# Nanobody substitutions against a winged helix-turn-helix protein

A helical arginine stood out in the target site, meeting the starting binder through both a salt bridge and packing against an aromatic ring. The target was a winged helix-turn-helix domain-containing protein from Nonomuraea ferruginea, and the binder was a 117-residue nanobody. All structures and binding outcomes were computed, not measured.

Target sequence: MIDYSSGVPVYRQVAAAIRDDITAGRYRPGAWLPSESQLSQMYEVGRDTVREALAHLRAEGRITTVRKRGSMVATEPTREPHHVPGGARVITRMPTPDERRDPAFRS

Starting nanobody: QVQLQESGGGLVQAGGSLRLSCKASGITLSKYDTTWYRQAPGKERELVALINPRGFTYTVDSVKGRFTISRDNVQNTVYLEMNNLKPEDTAVYYCNAYKYLSSIEYWGQGTQVTVSS

A model of the two together, with the target as the first chain:
Amino acid sequence: MIDYSSGVPVYRQVAAAIRDDITAGRYRPGAWLPSESQLSQMYEVGRDTVREALAHLRAEGRITTVRKRGSMVATEPTREPHHVPGGARVITRMPTPDERRDPAFRS
Amino acid sequence: QVQLQESGGGLVQAGGSLRLSCKASGITLSKYDTTWYRQAPGKERELVALINPRGFTYTVDSVKGRFTISRDNVQNTVYLEMNNLKPEDTAVYYCNAYKYLSSIEYWGQGTQVTVSS
Repeated sequence: MIDYSSGVPVYRQVAAAIRDDITAGRYRPGAWLPSESQLSQMYEVGRDTVREALAHLRAEGRITTVRKRGSMVATEPTREPHHVPGGARVITRMPTPDERRDPAFRS
Repeated sequence: QVQLQESGGGLVQAGGSLRLSCKASGITLSKYDTTWYRQAPGKERELVALINPRGFTYTVDSVKGRFTISRDNVQNTVYLEMNNLKPEDTAVYYCNAYKYLSSIEYWGQGTQVTVSS
């Protein structure tokens, strides 16, 4: 439910709701999310708000966007899953969109 | 000036392998969705594989298990490793860099892949 009085930007609330659905298994890795227009309808928000929410989820590494096909829930990163005996998993987190240390990014 | 330069195309026998390269200048590919597209004569251009800034990949079903996309951030280059090539893979392959929301987009000029027999 979107709370317009909370002080949290609406796109952040939409992103959180979608993230919760991914975490709960409602959208599984490799599955496609509902379309932007379906998400706009589901949450009763504009298309630009949905697009900002999806951009936020992309930056978190939760989804991959394929133009004209939609957004797909990302699979587990293969870069470095740590094997931990006894069933616990440790995943090296992907850098956030706030990654400040890209030395090639001076242009 | 932003440039995407594809290389690595050519003529290969069915069952063979090629590795395509897309080297960028003027942008950092790890900040973009980098996508390989292909276009066969008389057909529409189609997406083949994508790698996003976080390193996650998507590959269409028709080439899954045969093609692999990867990125080398030091070389600022995205690769498409193509194995077990088939005549239907014959096409011009294009590199595309796209930045979500800002709609900034760059295209390479393409590289020809021809798979005989």

Numbering is sequential along each chain and follows no antibody scheme. The arginine was target Arg58, paired with binder Asp33 in CDR1, the first binding loop. Each mutant was made from the best design so far, initially the starting nanobody, and compared with it.

## 1. Tyrosine 58 to leucine, tyrosine 100 to arginine

Binder Tyr58 (CDR2) packed against target Trp32, Val66 and Met72 and hydrogen-bonded to Arg69. Binder Tyr100 (CDR3) hydrogen-bonded to target Glu36 and lay against Leu54, Ala55, Arg58 and Thr65. In this mutant, the predicted interaction was greatly weakened. No reliable pose emerged; probably the lost rings mattered, or the new positive charge near target Arg58.

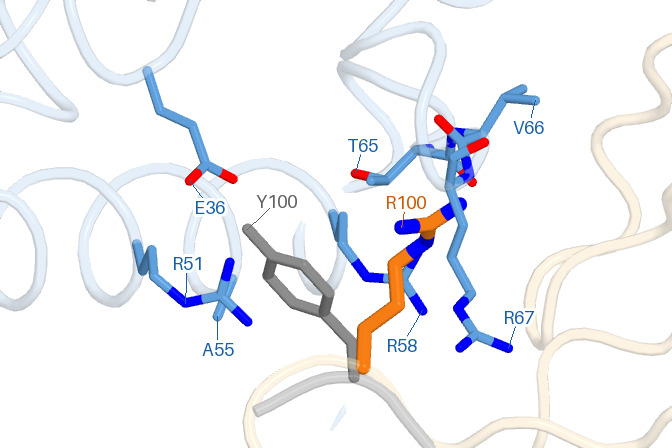
Tyrosine 100 to arginine near target Glu36, Ala55 and Arg58, with the old side chain gray, the new one orange and target residues blue. These views use one predicted model apiece and draw its polar contacts as dashes; the description keeps to bonds found in a majority of the models.

## 2. Phenylalanine 56 to tyrosine, glutamate 105 to aspartate

Binder Phe56 (CDR2) rested on target Gly61 and Ala74, and binder Glu105 (CDR3) formed a salt bridge with target Arg67. The predicted consequence was much poorer binding. The pose was uncertain, but the hydroxyl may have suited a nonpolar patch badly, or the shorter acid may have fallen short of Arg67.

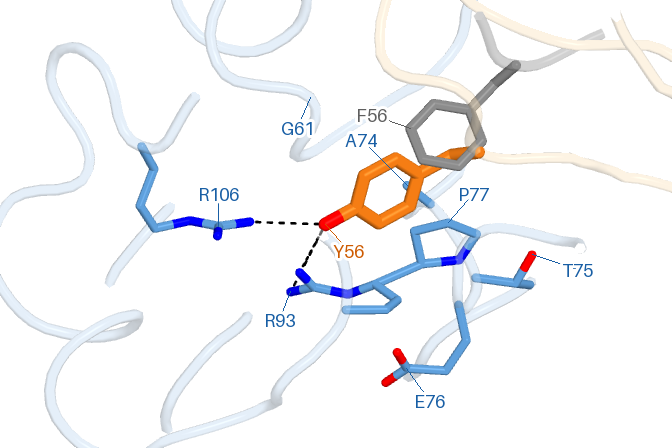
Phenylalanine 56 to tyrosine near target Gly61 and Ala74.

## 3. Lysine 31 to arginine, tyrosine 98 to arginine

Binder Lys31 (CDR1) had no stable contact, while Tyr98 (CDR3) packed against target Arg67. Affinity was estimated to be far below that of the best design so far. No dependable complex was modelled. Replacing a ring with a positive charge could have repelled Arg67.

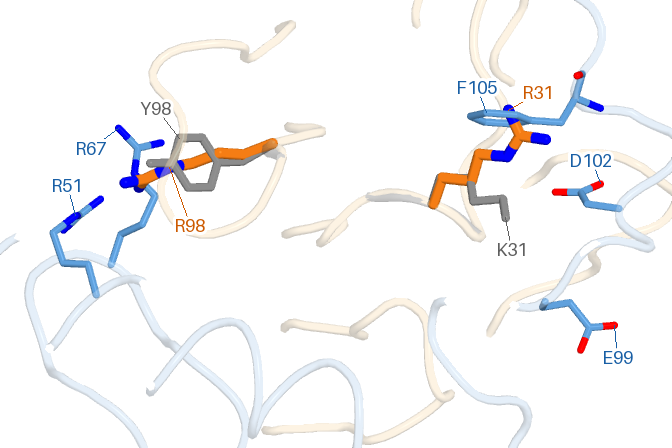
Tyrosine 98 to arginine and lysine 31 to arginine, with target Arg51 and Arg67.

## 4. Phenylalanine 56 to leucine, tyrosine 98 to serine

These binder rings covered target Gly61 and Ala74, and target Arg67, respectively. Carrying both substitutions, the nanobody was predicted to bind much worse. Its placement was unresolved. Leucine stayed hydrophobic, whereas serine offered Arg67 little packing surface and was perhaps the costlier change.

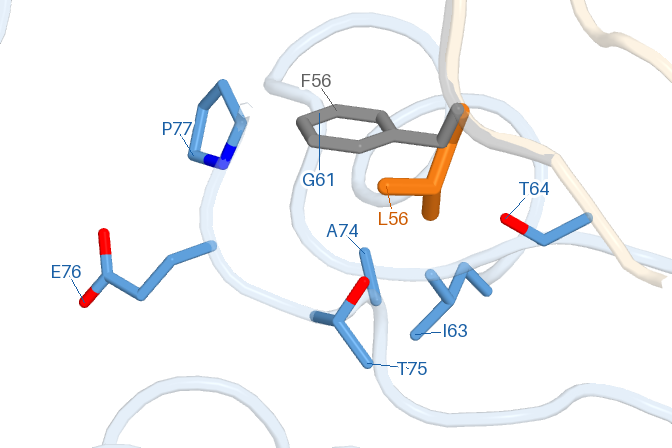
Phenylalanine 56 to leucine near target Gly61, Ile63 and Ala74.

## 5. Threonine 28 to arginine, tyrosine 58 to valine

Binder Thr28 (CDR1) made no lasting contact, and Tyr58 lay on target Trp32, Val66 and Met72. The modelled interaction was weakened. The pose was unreliable, though valine was plausibly too short to span that hydrophobic patch.

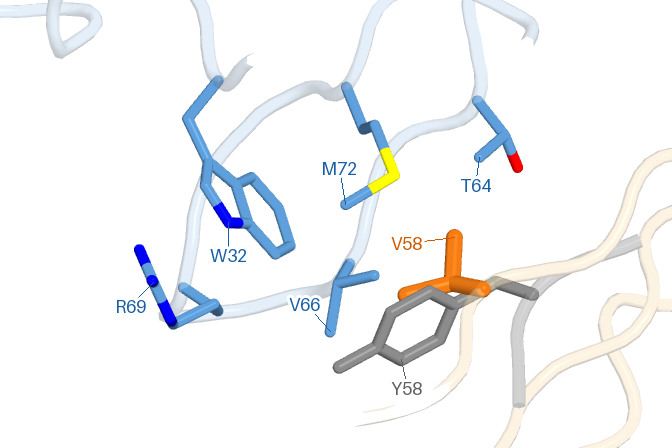
Tyrosine 58 to valine near target Trp32, Val66, Arg69 and Met72.

## 6. Threonine 28 to isoleucine, leucine 101 to glycine

Binder Thr28 had no steady partner, whereas Leu101 (CDR3) packed against target Arg51 and Ala55. Predicted binding worsened sharply. New contacts could not be assigned, but glycine removed the packing side chain and may have loosened the loop.

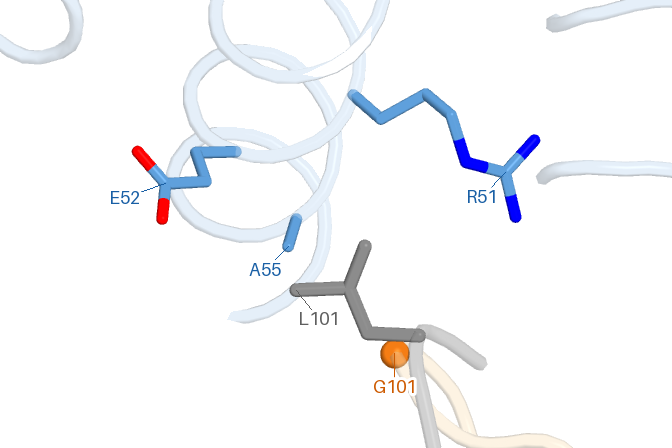
Leucine 101 to glycine near target Arg51, Glu52 and Ala55.

## 7. Serine 30 to arginine, phenylalanine 56 to arginine

Binder Ser30 (CDR1) lacked a consistent contact, and Phe56 sat on target Gly61 and Ala74. Estimated affinity was much lower. No trustworthy pose resulted, possibly because a charged group fitted poorly on that nonpolar surface.

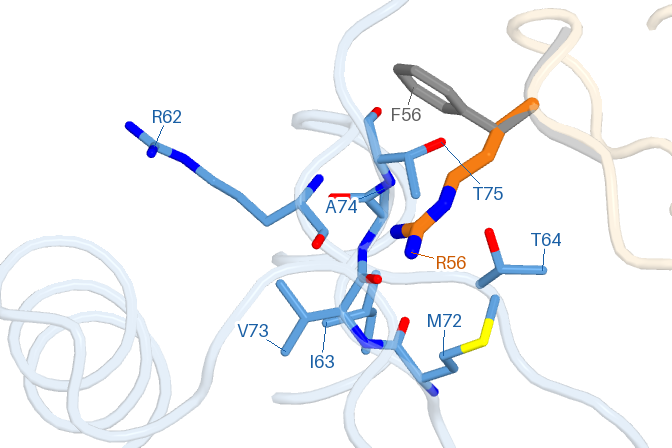
Phenylalanine 56 to arginine near target Ile63, Thr64 and Ala74.

## 8. Lysine 99 to arginine, leucine 101 to lysine

In CDR3, Lys99 held no stable contact, and Leu101 leaned on target Arg51 and Ala55. With these substitutions, the nanobody was expected to bind far worse. The pose was indeterminate; a lysine beside target Arg51 may have traded hydrophobic packing for repulsion.

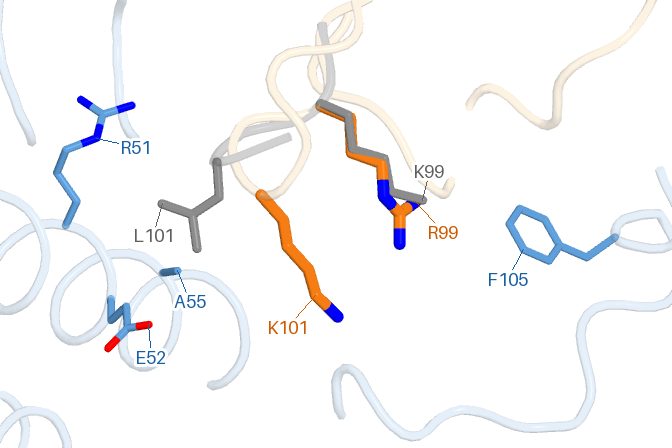
Leucine 101 to lysine and lysine 99 to arginine, with target Arg51, Glu52 and Ala55.

## 9. Phenylalanine 56 to histidine, tyrosine 98 to phenylalanine

Binder Phe56 contacted target Gly61 and Ala74, and binder Tyr98 contacted target Arg67. The computed interaction was greatly weakened. Both positions stayed aromatic, yet no clear pose emerged. Histidine's polarity or the missing hydroxyl could have been responsible.

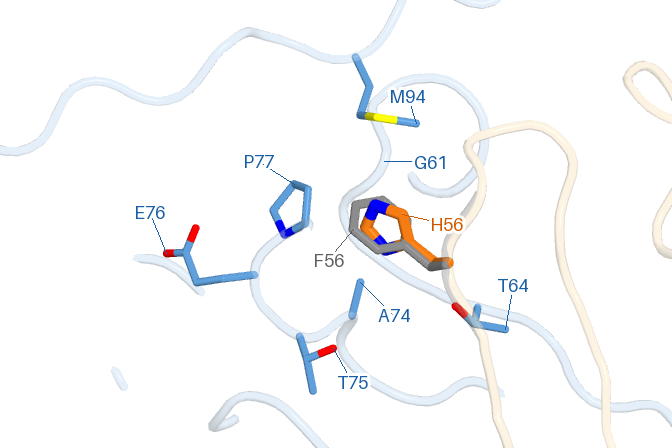
Phenylalanine 56 to histidine near target Gly61, Thr64 and Ala74.

## 10. Phenylalanine 56 to histidine, tyrosine 100 to glutamate

Binder Phe56 covered target Gly61 and Ala74, while Tyr100 lay along the helix bearing target Arg58 and reached Glu36. Predicted binding fell steeply, and the complex could not be modelled with confidence. Glutamate lacked the ring's broad surface and may have repelled Glu36, although the histidine could also have contributed.

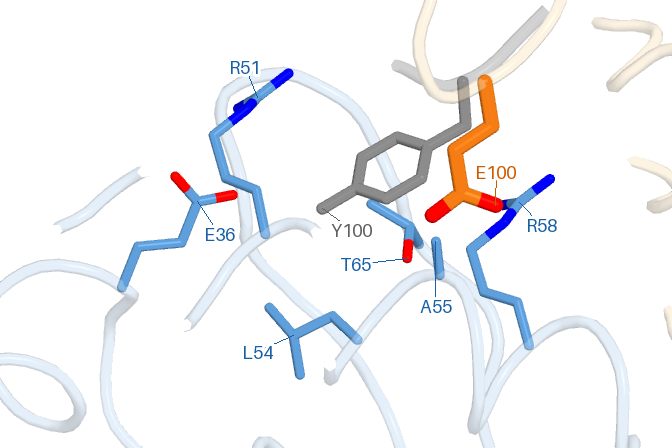
Tyrosine 100 to glutamate near target Glu36, Leu54, Ala55 and Arg58.

## 11. Arginine 54 to leucine, phenylalanine 56 to methionine

Binder Arg54 (CDR2) hydrogen-bonded to the backbone of target Ala59 and, like Phe56, packed against Gly61; Phe56 also touched Ala74. Affinity was estimated to be far higher, and this mutant became the best design so far.

The pose shifted. Binder Leu54 packed against target Ala59, and Met56 reached target Ile63 and Thr64 as well as Gly61 and Ala74. Binder Asn96 gained a hydrogen bond to target Arg67, while binder Tyr100 left target Leu54 and binder Leu101 left target Ala55. Nonaromatic hydrophobic side chains probably fitted this surface better, though neither substitution was tested alone.

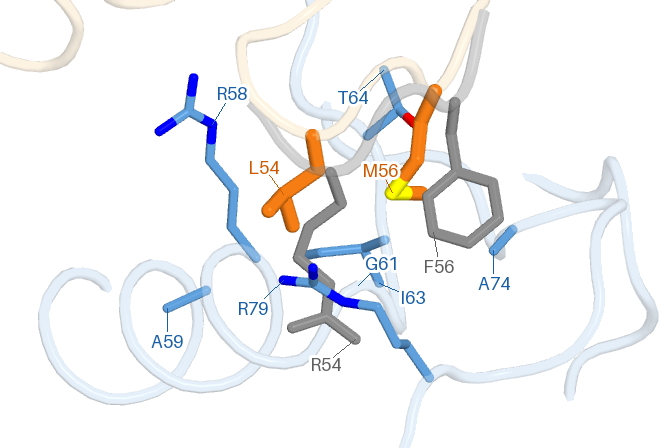
Phenylalanine 56 to methionine and arginine 54 to leucine, with target Ala59, Gly61, Ile63, Thr64 and Ala74.

## 12. Leucine 54 to arginine, methionine 56 to tyrosine

Binder Leu54 rested on target Ala59, and Met56 on target Gly61, Ile63, Thr64 and Ala74. Carrying the two substitutions, the nanobody was predicted to bind much worse. No firm pose remained, consistent with this surface preferring nonpolar partners.

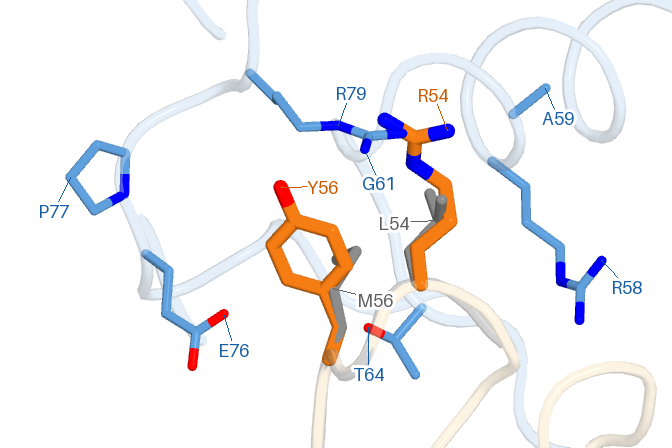
Methionine 56 to tyrosine and leucine 54 to arginine, with target Arg58, Ala59, Gly61 and Thr64.

## 13. Proline 53 to leucine, tyrosine 100 to phenylalanine

Binder Pro53 (CDR2) only grazed target Arg58, and Tyr100 now packed against target Ala55, Arg58 and Thr65. The predicted interaction was strengthened, and both substitutions were carried forward.

In a shifted pose, binder Leu53 still only grazed Arg58, but Phe100 added target Arg51 and Leu54 to its contacts. Binder Leu101 packed against target Arg51 and Ala55 again, and the bond from binder Asn96 to target Arg67 was lost. Without its hydroxyl the ring may have seated more closely, although replacing proline could also have reshaped CDR2.

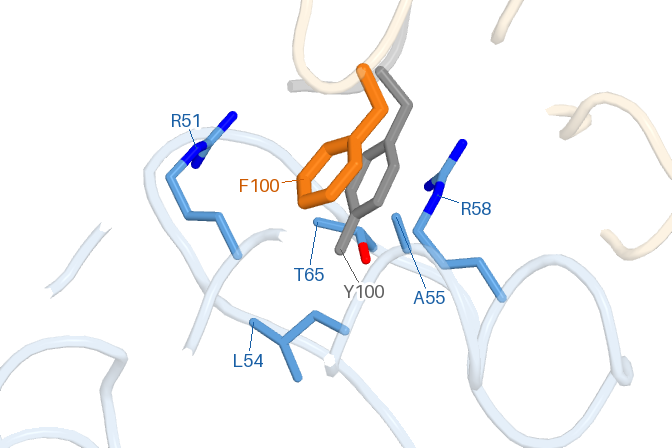
Tyrosine 100 to phenylalanine among target Arg51, Leu54, Ala55, Arg58 and Thr65.

## 14. Methionine 56 to leucine, tyrosine 58 to phenylalanine

Binder Met56 touched target Gly61, Ile63 and Ala74, while Tyr58 touched target Trp32, Val66 and Met72 but no longer hydrogen-bonded to Arg69. Predicted binding improved, making this the best design so far.

The pose moved again. Binder Leu56 kept only target Gly61, whereas Phe58 retained the ring's contacts and added packing against target Arg69. Shedding an apparently unused hydroxyl may have helped. Leu56 had also appeared in mutant 4, so its effect seemed to depend on the accompanying residues.

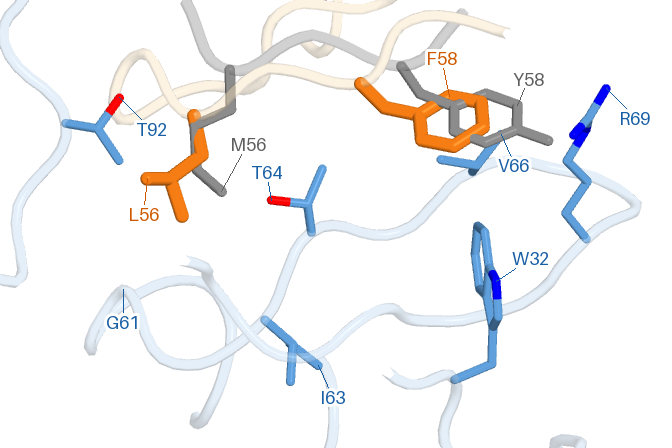
Methionine 56 to leucine and tyrosine 58 to phenylalanine, with target Trp32, Gly61, Val66 and Arg69.

## 15. Asparagine 52 to serine, serine 103 to asparagine

Binder Asn52 (CDR2) lightly brushed target Ile63 and Thr64, and binder Ser103 (CDR3) brushed target Arg51. Estimated affinity was lower than that of the best design so far. In an altered pose, Ser52 just reached Thr64 and Asn103 gained a hydrogen bond to Arg51. These contacts did not explain the decline.

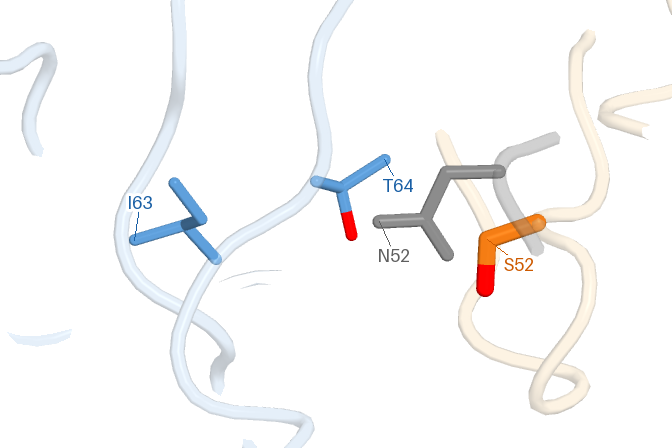
Asparagine 52 to serine near target Ile63 and Thr64.

## 16. Leucine 56 to glutamate, phenylalanine 58 to tryptophan

Binder Leu56 lay on target Gly61, and Phe58 on target Trp32, Val66, Arg69 and Met72. So substituted, the nanobody was expected to bind far worse. Its position was uncertain; the charge may have been poorly accommodated, or the larger ring too bulky.

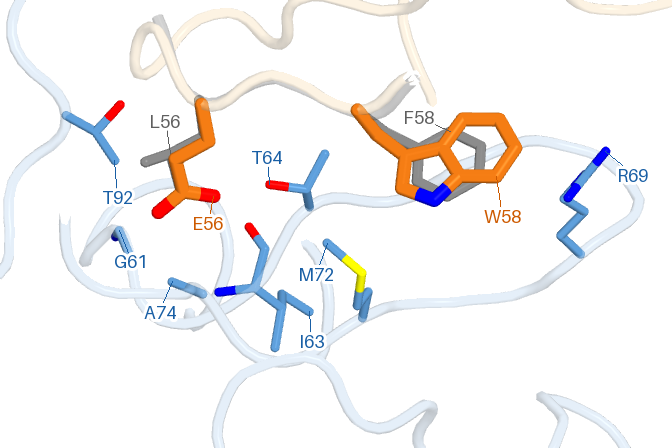
Phenylalanine 58 to tryptophan and leucine 56 to glutamate, with target Gly61, Arg69 and Met72.

## 17. Leucine 54 to aspartate, glycine 55 to aspartate

Binder Leu54 packed against target Ala59, and neighboring Gly55 made no regular contact. The modelled interaction was severely weakened, without a credible pose. The acids may have been repelled by target Glu60, or losing glycine may have strained the loop.

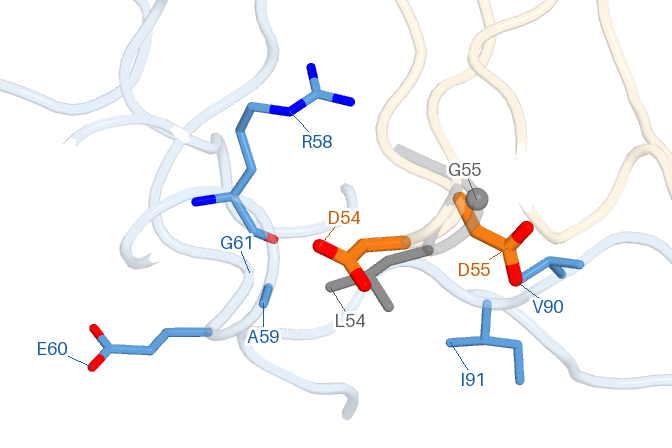
Leucine 54 to aspartate and glycine 55 to aspartate, with target Ala59, Glu60 and Gly61.

## 18. Asparagine 52 to proline, asparagine 96 to threonine

Binder Asn52 made marginal contact with target Ile63 and Thr64, as did binder Asn96 (CDR3) with target Arg67. Predicted binding worsened greatly, and no pose was well supported. Such faint contacts explained little, though proline may have distorted CDR2.

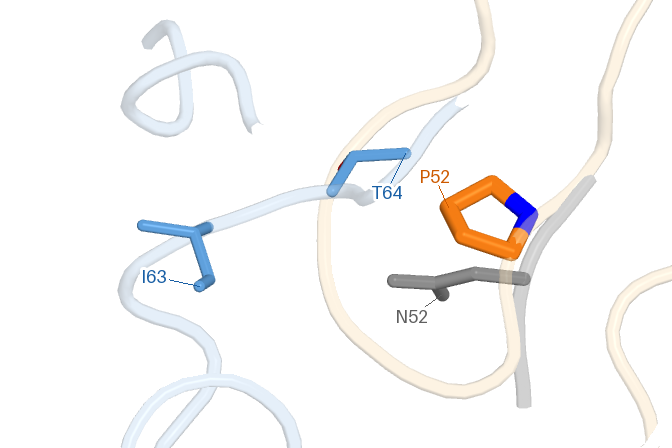
Asparagine 52 to proline near target Ile63 and Thr64.

## What the predictions favored

Mutant 14 was the best design overall, with a confidently modelled interface and far stronger predicted binding than the start. It carried Leu53, Leu54, Leu56, Phe58 and Phe100.

Final nanobody: QVQLQESGGGLVQAGGSLRLSCKASGITLSKYDTTWYRQAPGKERELVALINLLGLTFTVDSVKGRFTISRDNVQNTVYLEMNNLKPEDTAVYYCNAYKFLSSIEYWGQGTQVTVSS

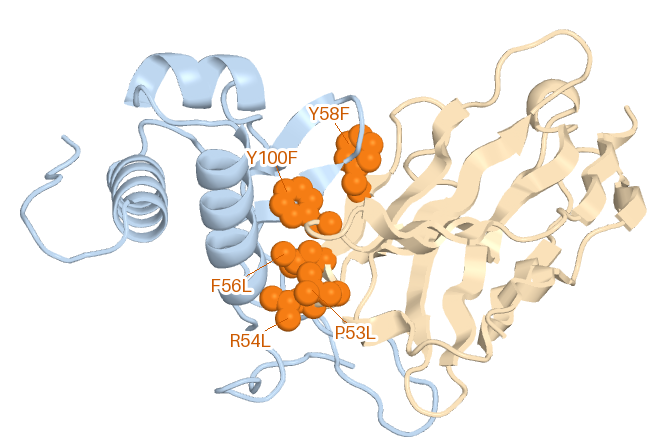
The final complex, with the target pale blue, the binder pale orange and side chains that differ from the start as orange spheres.

The predictions favored hydrophobic packing combined with salt bridges to target arginines. Phenylalanine suited binder position 100, where it lay against target Arg51, Leu54, Ala55, Arg58 and Thr65 and made a backbone hydrogen bond to Arg51. It also suited position 58, against target Trp32, Val66, Arg69 and Met72. Nonaromatic hydrophobic residues suited binder positions 54, 56 and 101, facing target Ala59, Gly61, and Arg51 with Ala55, respectively. Binder Asp33 paired with target Arg58, while binder Glu105 and Tyr98 held target Arg67.

Because substitutions came in pairs, individual effects remained inferences. The predictions nonetheless argued against introducing charge at the packing positions, shrinking residues 58, 98 or 101, enlarging residue 58 to tryptophan, placing polar rings at 56, or replacing Asn52.